User: This nanobody covers a patch of helices and neighbouring loops on its target, a DUF3806 domain-containing protein from the PVC group.

Target: MNTPEQEPEELVVETAEGTVFSHTTEVEDFPQKVIPVNSAESVQFQSWEQNASEFLTAYAEPQSKNELIQYDEAFKAWQVSPVKQHSAQDVINLLGAYLGQRMVRDFDMEWVMVTDQYGQDYAVRHKSSELMTFPFSSVMKRIEDNEHEFIHGVYHVLKHELENGEFKQRTNSEQGGPPIP

Starting nanobody: DVQLVESGGGLVQPGGSLRLSCAASGRTFSIYVMGWFRQAPGKAREFVVAIYRSGATNDAVSLEGRFTISRDNAKNTVYLQINSLRPEDTAVYYCASDVGRYFSYPTSASDFDYWGQGTLVTVSS

Backbone model:
Amino acid sequence: MNTPEQEPEELVVETAEGTVFSHTTEVEDFPQKVIPVNSAESVQFQSWEQNASEFLTAYAEPQSKNELIQYDEAFKAWQVSPVKQHSAQDVINLLGAYLGQRMVRDFDMEWVMVTDQYGQDYAVRHKSSELMTFPFSSVMKRIEDNEHEFIHGVYHVLKHELENGEFKQRTNSEQGGPPIP
Amino acid sequence: DVQLVESGGGLVQPGGSLRLSCAASGRTFSIYVMGWFRQAPGKAREFVVAIYRSGATNDAVSLEGRFTISRDNAKNTVYLQINSLRPEDTAVYYCASDVGRYFSYPTSASDFDYWGQGTLVTVSS
């Protein structure tokens, strides 16, 4: 906050992962920056998405025709396997890119880098609304929490949220200017 | 801030049903997801079900669809309908809320910002 702390106020802090609101001081905090990914990053994410099918083949015995459920089955099999052929970072990269690229293609979203006071993270952002989510961190969280099934759920809840307009639509001025809290 | 108050717990017989309520107050417009967790004696707190502001729901697969969440937006209240109650459903049930501007898929206790004090459900013959 570059102004003097005029008065104590309730501080509201938003982070990249579903966050806690409390109270906020003046909005002179470190503002969030949202920047489109560059072409090298885009190519990398496409490569990881393509390689995700090898993860599916290595771990899944598909019992469903639904690809999202097949990936959930493979993720669970990888997590419980006593001998892992893929590192946690490999799985974050592959499944995060798969999920994010699926969102880009199916829901008119785009990859961005989000920077705030807590660090940087890749997200997919809906092109015409405020909706944004973090596919790589979502996978990482599930690995850390030893949760086995989330890909199908994330996809379909996101679809429902986009269809029902839960997130505020972005205007042309908001798309062209720096984000302001 | 958000305050959450659960009610509706009590003693029920196996095979019975129970409906829990969670009334939210305070900055309720900021709530994105409301959920239910439970904690049996000596066990970790466990995710049961969540409902999004849009009405979408997510329930724990291990509970076999016996737990249904619903929402009354006019009352800022969510309900948990528990059917076919079993002794292992005995627990303190907690309501929790996740406030935020980003899409998320909260499924663990660390994902939720505000918590109620809990309501006890006891299933005994």

How does it sit there?

Model: CDR1 and CDR2 lie near target Glu161, while CDR3 stretches from target Met132 and Val157 to a charged area around Lys141 and Glu147. Numbering is sequential along each chain, not an antibody scheme. All structures and binding effects here are predicted rather than measured.

User: What happens with tyrosine 52 to arginine plus aspartate 98 to glutamate in the binder?

Model: This mutant comes out behind in the prediction. Arg52 lies against target Val157 and Glu161 as tyrosine does, but the binder moves and its Ser54 loses a hydrogen bond to target His160. Position 98 makes no lasting contact either way, and the two effects cannot be separated.

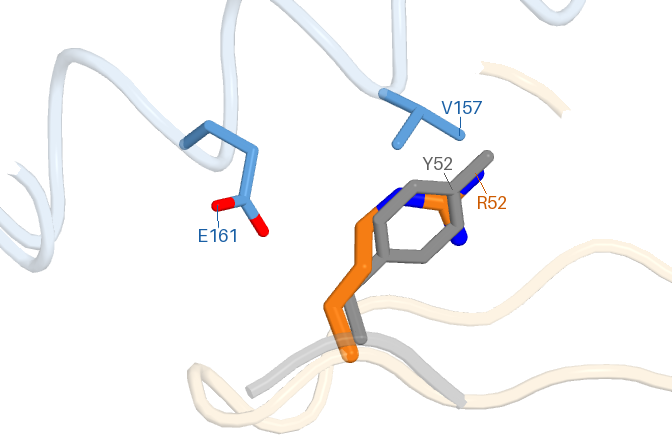
Tyrosine 52 to arginine beside target Val157 and Glu161, with the old side chain gray, the new one orange and target residues blue. Throughout, dashed lines are the polar contacts of just the one model drawn; the text follows the consensus of the predictions, so the two can differ.

User: And threonine 107 to serine?

Model: Predicted binding is reduced. Both residues hydrogen-bond to target Glu147, although the binder repositions. Threonine's extra methyl may help hold CDR3 in shape.

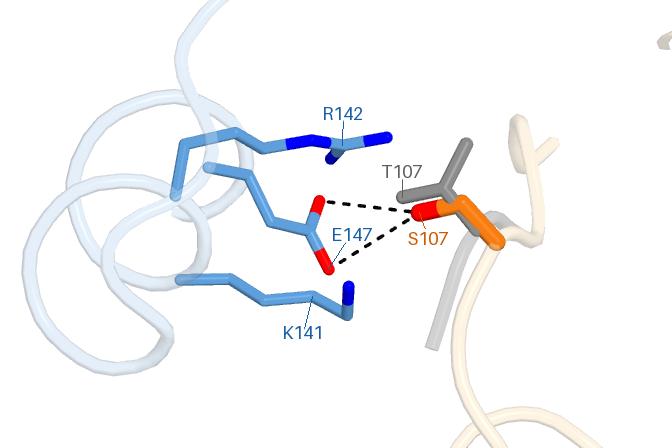
Threonine 107 to serine, with target Lys141, Arg142 and Glu147.

User: Tyrosine 102 to lysine with serine 110 to arginine?

Model: The mutant scores far below the parent sequence and cannot be placed reliably. Tyr102 normally rests against target Met132 and Phe134 and hydrogen-bonds to Gln32, while binder Ser110 only grazes target Asp145. Losing the ring is a plausible cause, but neither mutation is tested alone.

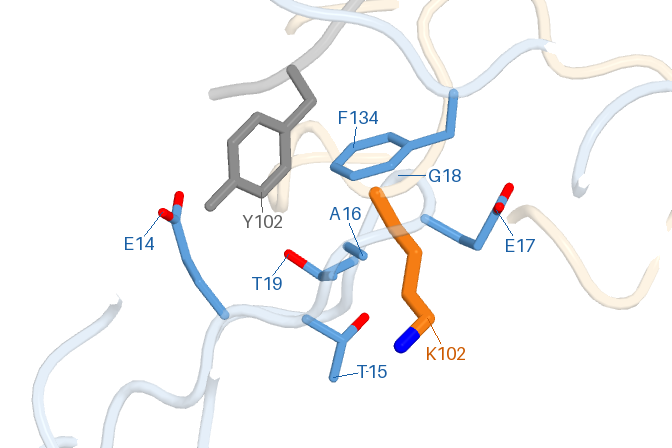
Tyrosine 102 to lysine, overlaid on the parent's pose, with target Glu14 through Thr19 and Phe134.

User: What about tyrosine 32 to arginine?

Model: It comes out ahead in the prediction and becomes the parent sequence. Tyrosine's contacts with target Glu161 and Phe167 disappear, and arginine forms no stable replacements. However, the binder resettles, bringing its Ser54 against target Glu161 and Asn164, with a backbone hydrogen bond to Glu161. The benefit may therefore be indirect.

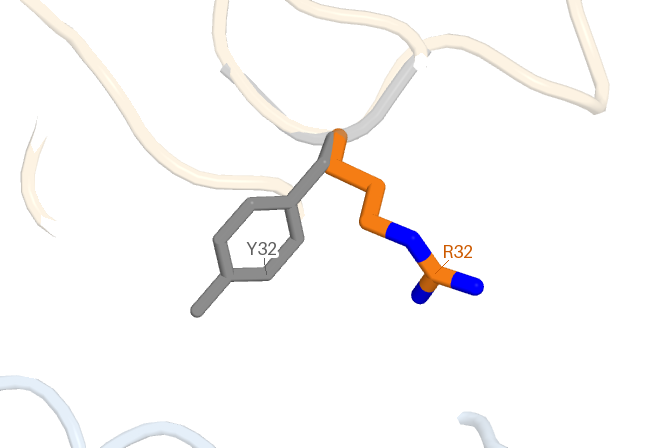
Tyrosine 32 to arginine, with no target residue close enough to draw.

User: Phenylalanine 29 to serine?

Model: Predicted binding is essentially unchanged, so the parent sequence stays. Neither residue at this CDR1 position engages the target.

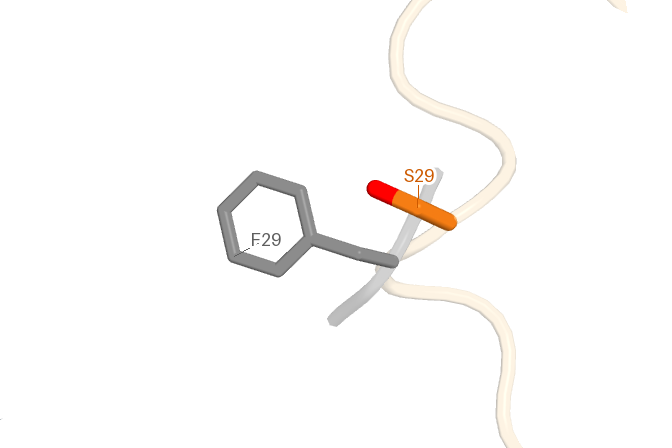
Phenylalanine 29 to serine, with no target residue in range.

User: How does valine 99 to serine fare?

Model: Predicted binding is greatly reduced, though neither residue holds onto the target. The binder shifts, separating its Tyr52 from target Glu161, and new contacts, including a salt bridge from binder Arg53 to target Glu130, do not compensate. Valine may support CDR3 from within.

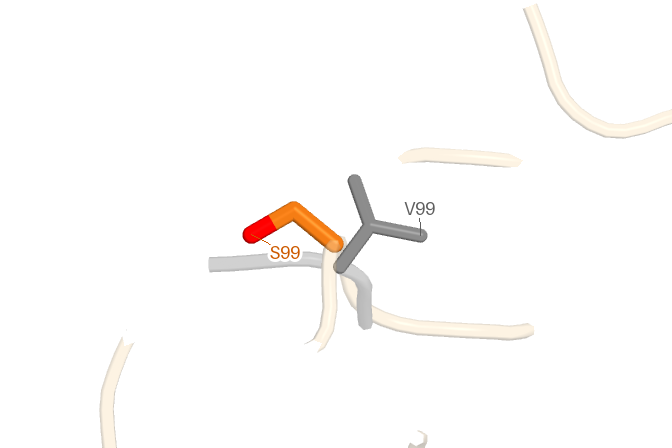
Valine 99 to serine, with no target residue near enough to show.

User: Phenylalanine 103 to valine?

Model: This falls far behind in the prediction, with no dependable pose. Phe103 nestles among target Leu131, Thr133, Val157, Leu158 and Glu161, while its backbone hydrogen-bonds to Met132 and Thr133. Valine is probably too small to fill that largely hydrophobic pocket.

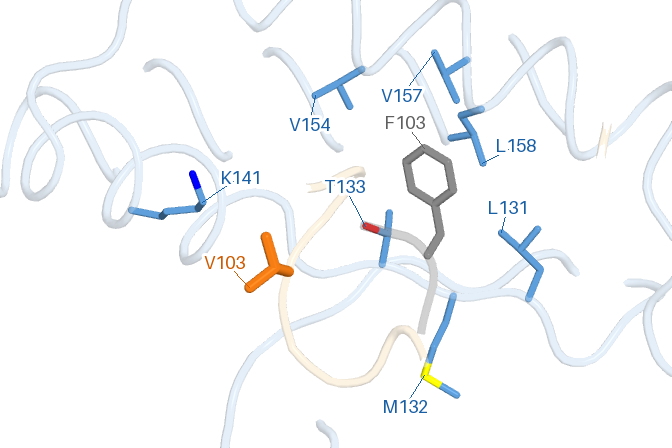
Phenylalanine 103 to valine, overlaid on the parent's pose, with target residues including Leu131, Thr133, Val157 and Leu158.

User: Tyrosine 105 to aspartate?

Model: It scores far below the parent sequence, and its placement is uncertain. Tyr105 covers target Phe150, Gly153, Val154 and Val157, with a backbone hydrogen bond to Arg142. A short, charged side chain likely suits that nonpolar surface poorly.

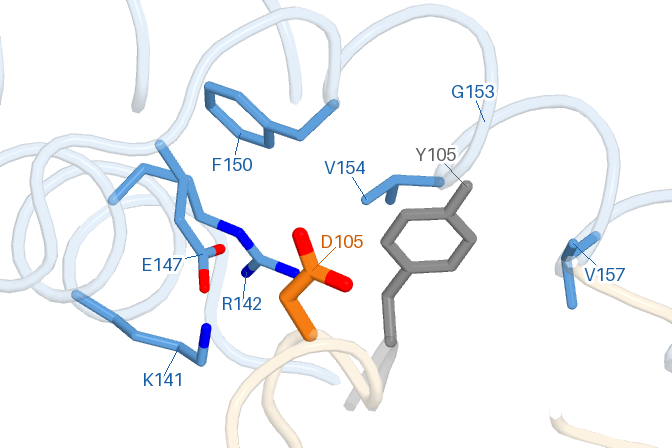
Tyrosine 105 to aspartate, overlaid on the parent's pose, with target residues including Phe150, Gly153, Val154 and Val157.

User: Arginine 53 to isoleucine?

Model: Predicted binding is sharply reduced. The binder moves, but both residues merely brush target Glu161, so direct contacts explain little. Positive charge may be useful near target Glu161 and Glu166.

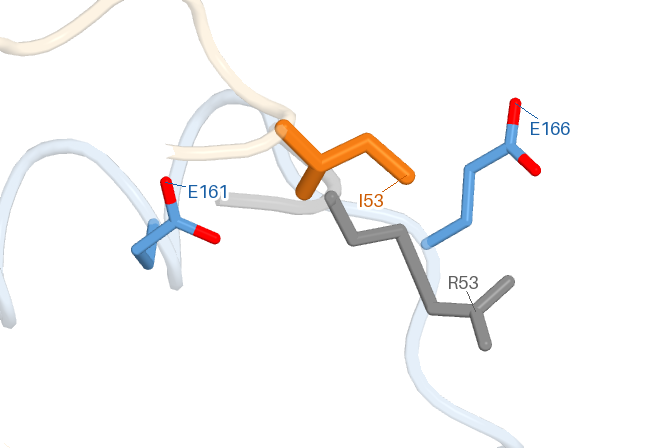
Arginine 53 to isoleucine, with target Glu161 and Glu166.

User: Glycine 55 to asparagine together with phenylalanine 112 to isoleucine?

Model: The pair comes out far behind in the prediction. Position 55 loses its faint touch on target His160, and 112 has no lasting contact before or after. As the binder shifts, its Thr107 trades a hydrogen bond with target Glu147 for one with Arg142. Either mutation might disturb loop shape.

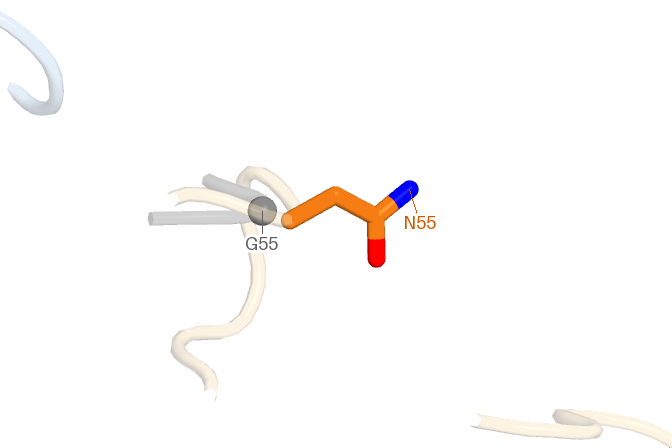
Glycine 55 to asparagine, with no target residue in range.

User: Tyrosine 114 to tryptophan?

Model: It scores about level with the parent sequence and is not kept. The binder moves, but neither ring makes a persistent target contact.

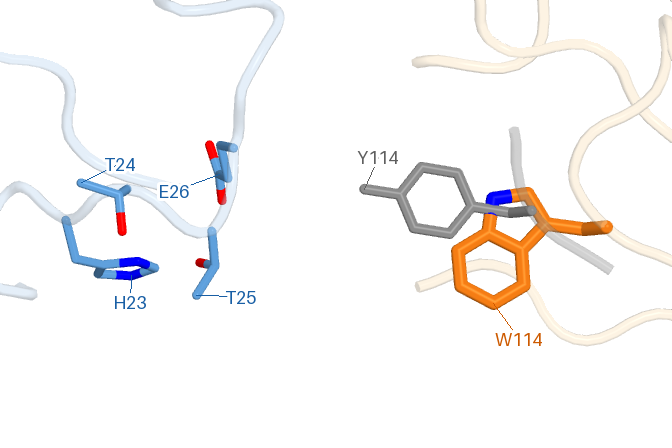
Tyrosine 114 to tryptophan, with target His23, Thr24, Thr25 and Glu26.

User: What about phenylalanine 29 to serine combined with proline 106 to valine?

Model: Predicted binding is improved, and both mutations join the parent sequence. Ser29 still makes no contact, while Val106, unlike proline, lightly touches target Arg142. In the adjusted pose, binder Thr107 gains a hydrogen bond to Arg142, and binder Asp111 escapes the like charges of target Asp145 and Glu147. Since Ser29 alone is neutral, valine probably drives the gain, perhaps by freeing the backbone from proline's ring.

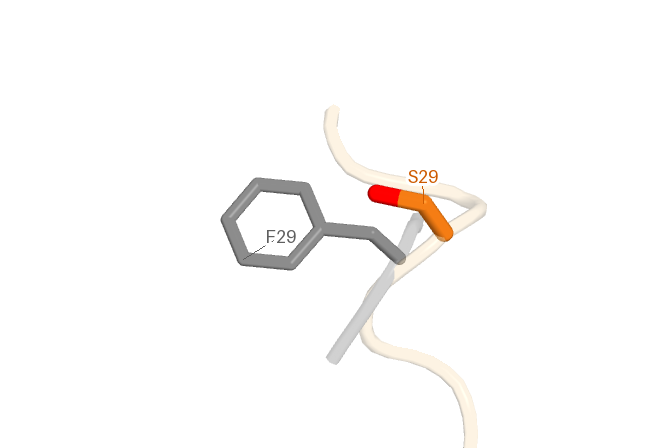
Phenylalanine 29 to serine, with no target residue close enough to draw.

User: Threonine 57 to isoleucine with valine 106 to proline?

Model: This scores below the parent sequence. Light contacts vanish at both sites, 57 with target Val157 and 106 with target Arg142. That fits a preference for valine at 106, though Ile57 may contribute.

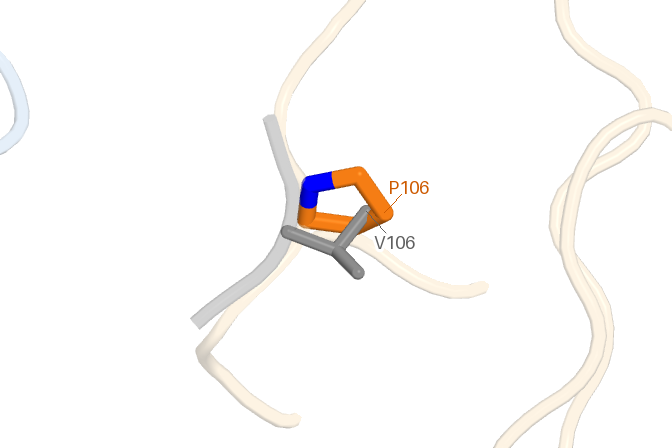
Valine 106 to proline, with no target residue near enough to show.

User: Arginine 27 to lysine plus tyrosine 105 to isoleucine?

Model: Predicted binding is greatly reduced. Ile105 keeps the backbone bond to target Arg142 and touches Val154 and Val157, but misses Phe150 and Gly153. Binder Tyr102 also loses a hydrogen bond the parent makes to target Asp116. Position 27 contacts nothing consistently, so the missing ring is the likelier cause, though it is not isolated.

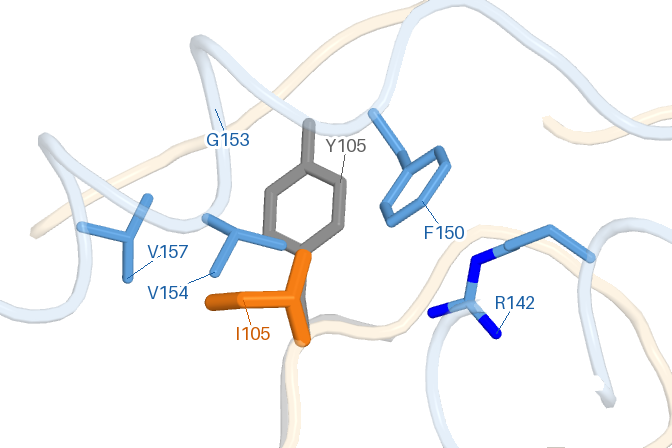
Tyrosine 105 to isoleucine, with target Arg142, Phe150, Gly153, Val154 and Val157.

User: Does phenylalanine 103 to valine behave differently in this parent sequence?

Model: It again scores far below, though now it can be placed. Valine keeps both backbone bonds and reaches target Phe167, but loses packing against Thr133 and Val157. The binder shifts, and its Tyr102 releases target Asp116. Backbone bonds apparently cannot make up for an underfilled pocket.

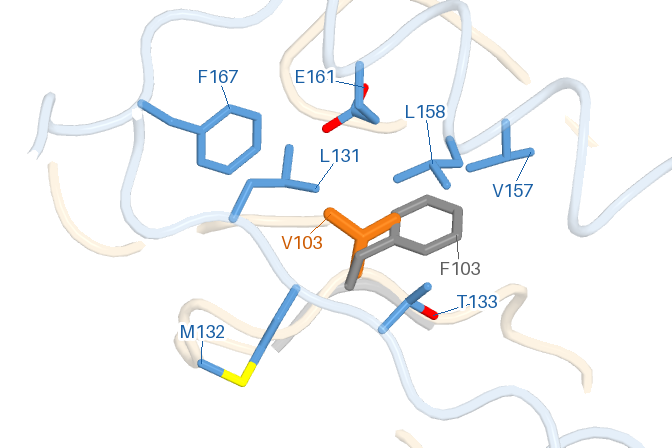
Phenylalanine 103 to valine, with target residues including Leu131, Thr133, Val157 and Phe167.

User: Tyrosine 105 to tryptophan?

Model: This comes out far behind in the prediction. Tryptophan retains target Gly153, Val154 and Val157 but leans on Arg142 instead of Phe150. The binder moves, breaking hydrogen bonds from its Tyr102 to target Asp116 and its Thr107 to target Arg142. With aspartate and isoleucine, this suggests the site needs tyrosine's shape, beyond mere bulk or hydrophobicity.

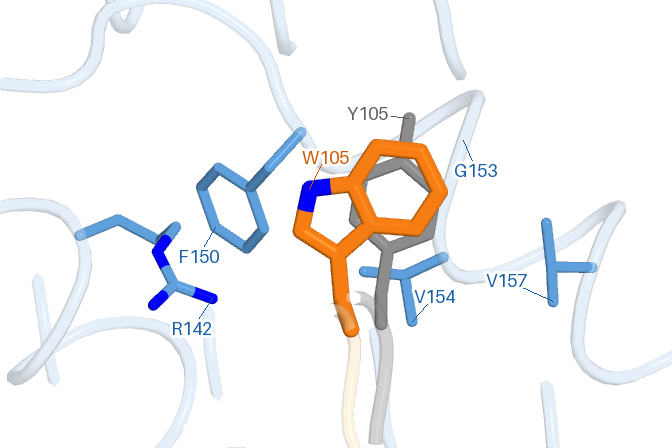
Tyrosine 105 to tryptophan, with target Arg142, Phe150, Gly153, Val154 and Val157.

User: Aspartate 98 to tyrosine?

Model: The mutant scores above the parent sequence and replaces it. Neither residue has a lasting target contact, so the interface offers no explanation. Tyrosine might stabilize the base of CDR3.

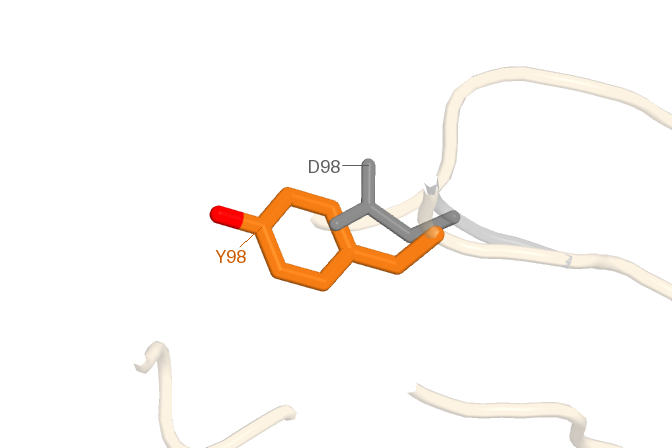
Aspartate 98 to tyrosine, with no target residue in range.

User: Which design is best overall?

Model: The one carrying Ser29, Arg32, Tyr98 and Val106. It comes out far ahead of the start in the prediction, with a confidently modelled interface in which its Arg32 now touches target Phe167.

Final nanobody: DVQLVESGGGLVQPGGSLRLSCAASGRTSSIRVMGWFRQAPGKAREFVVAIYRSGATNDAVSLEGRFTISRDNAKNTVYLQINSLRPEDTAVYYCASYVGRYFSYVTSASDFDYWGQGTLVTVSS

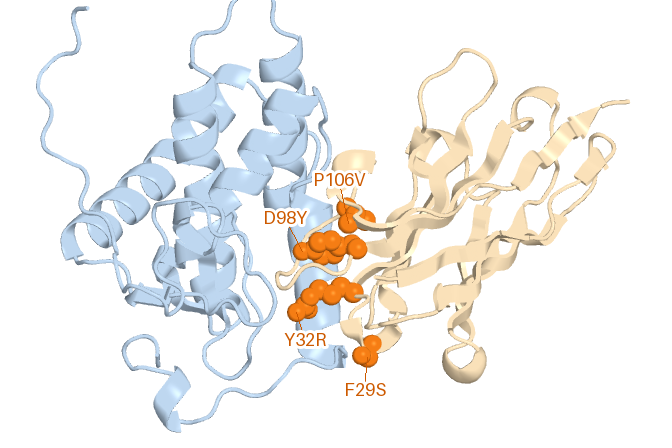
The final complex, with the target pale blue, the binder pale orange and side chains differing from the start as orange spheres.

User: What does this target want from a binder?

Model: The predictions favor an aromatic core in CDR3: Phe103 in the pocket by target Leu131 and Leu158, Tyr105 spanning target Phe150 to Val157, and probably Tyr102 against target Met132 and Phe134.

Polar groups surround it. Binder Thr107 hydrogen-bonds to target Lys141, Arg142 and Glu147, and binder Asp111 pairs with Lys141. In CDR2, Ser54 bonds to target His160 and Glu161, beside Tyr52 against target Val157. The predictions also prefer arginine at binder positions 32 and 53, tyrosine at 98, and valine at 99 and probably 106, despite their few direct contacts.

They disfavor shrinking Phe103, swapping Tyr105 for the smaller or larger residues tried, trimming Thr107 to serine, and making position 99 polar or position 53 hydrophobic.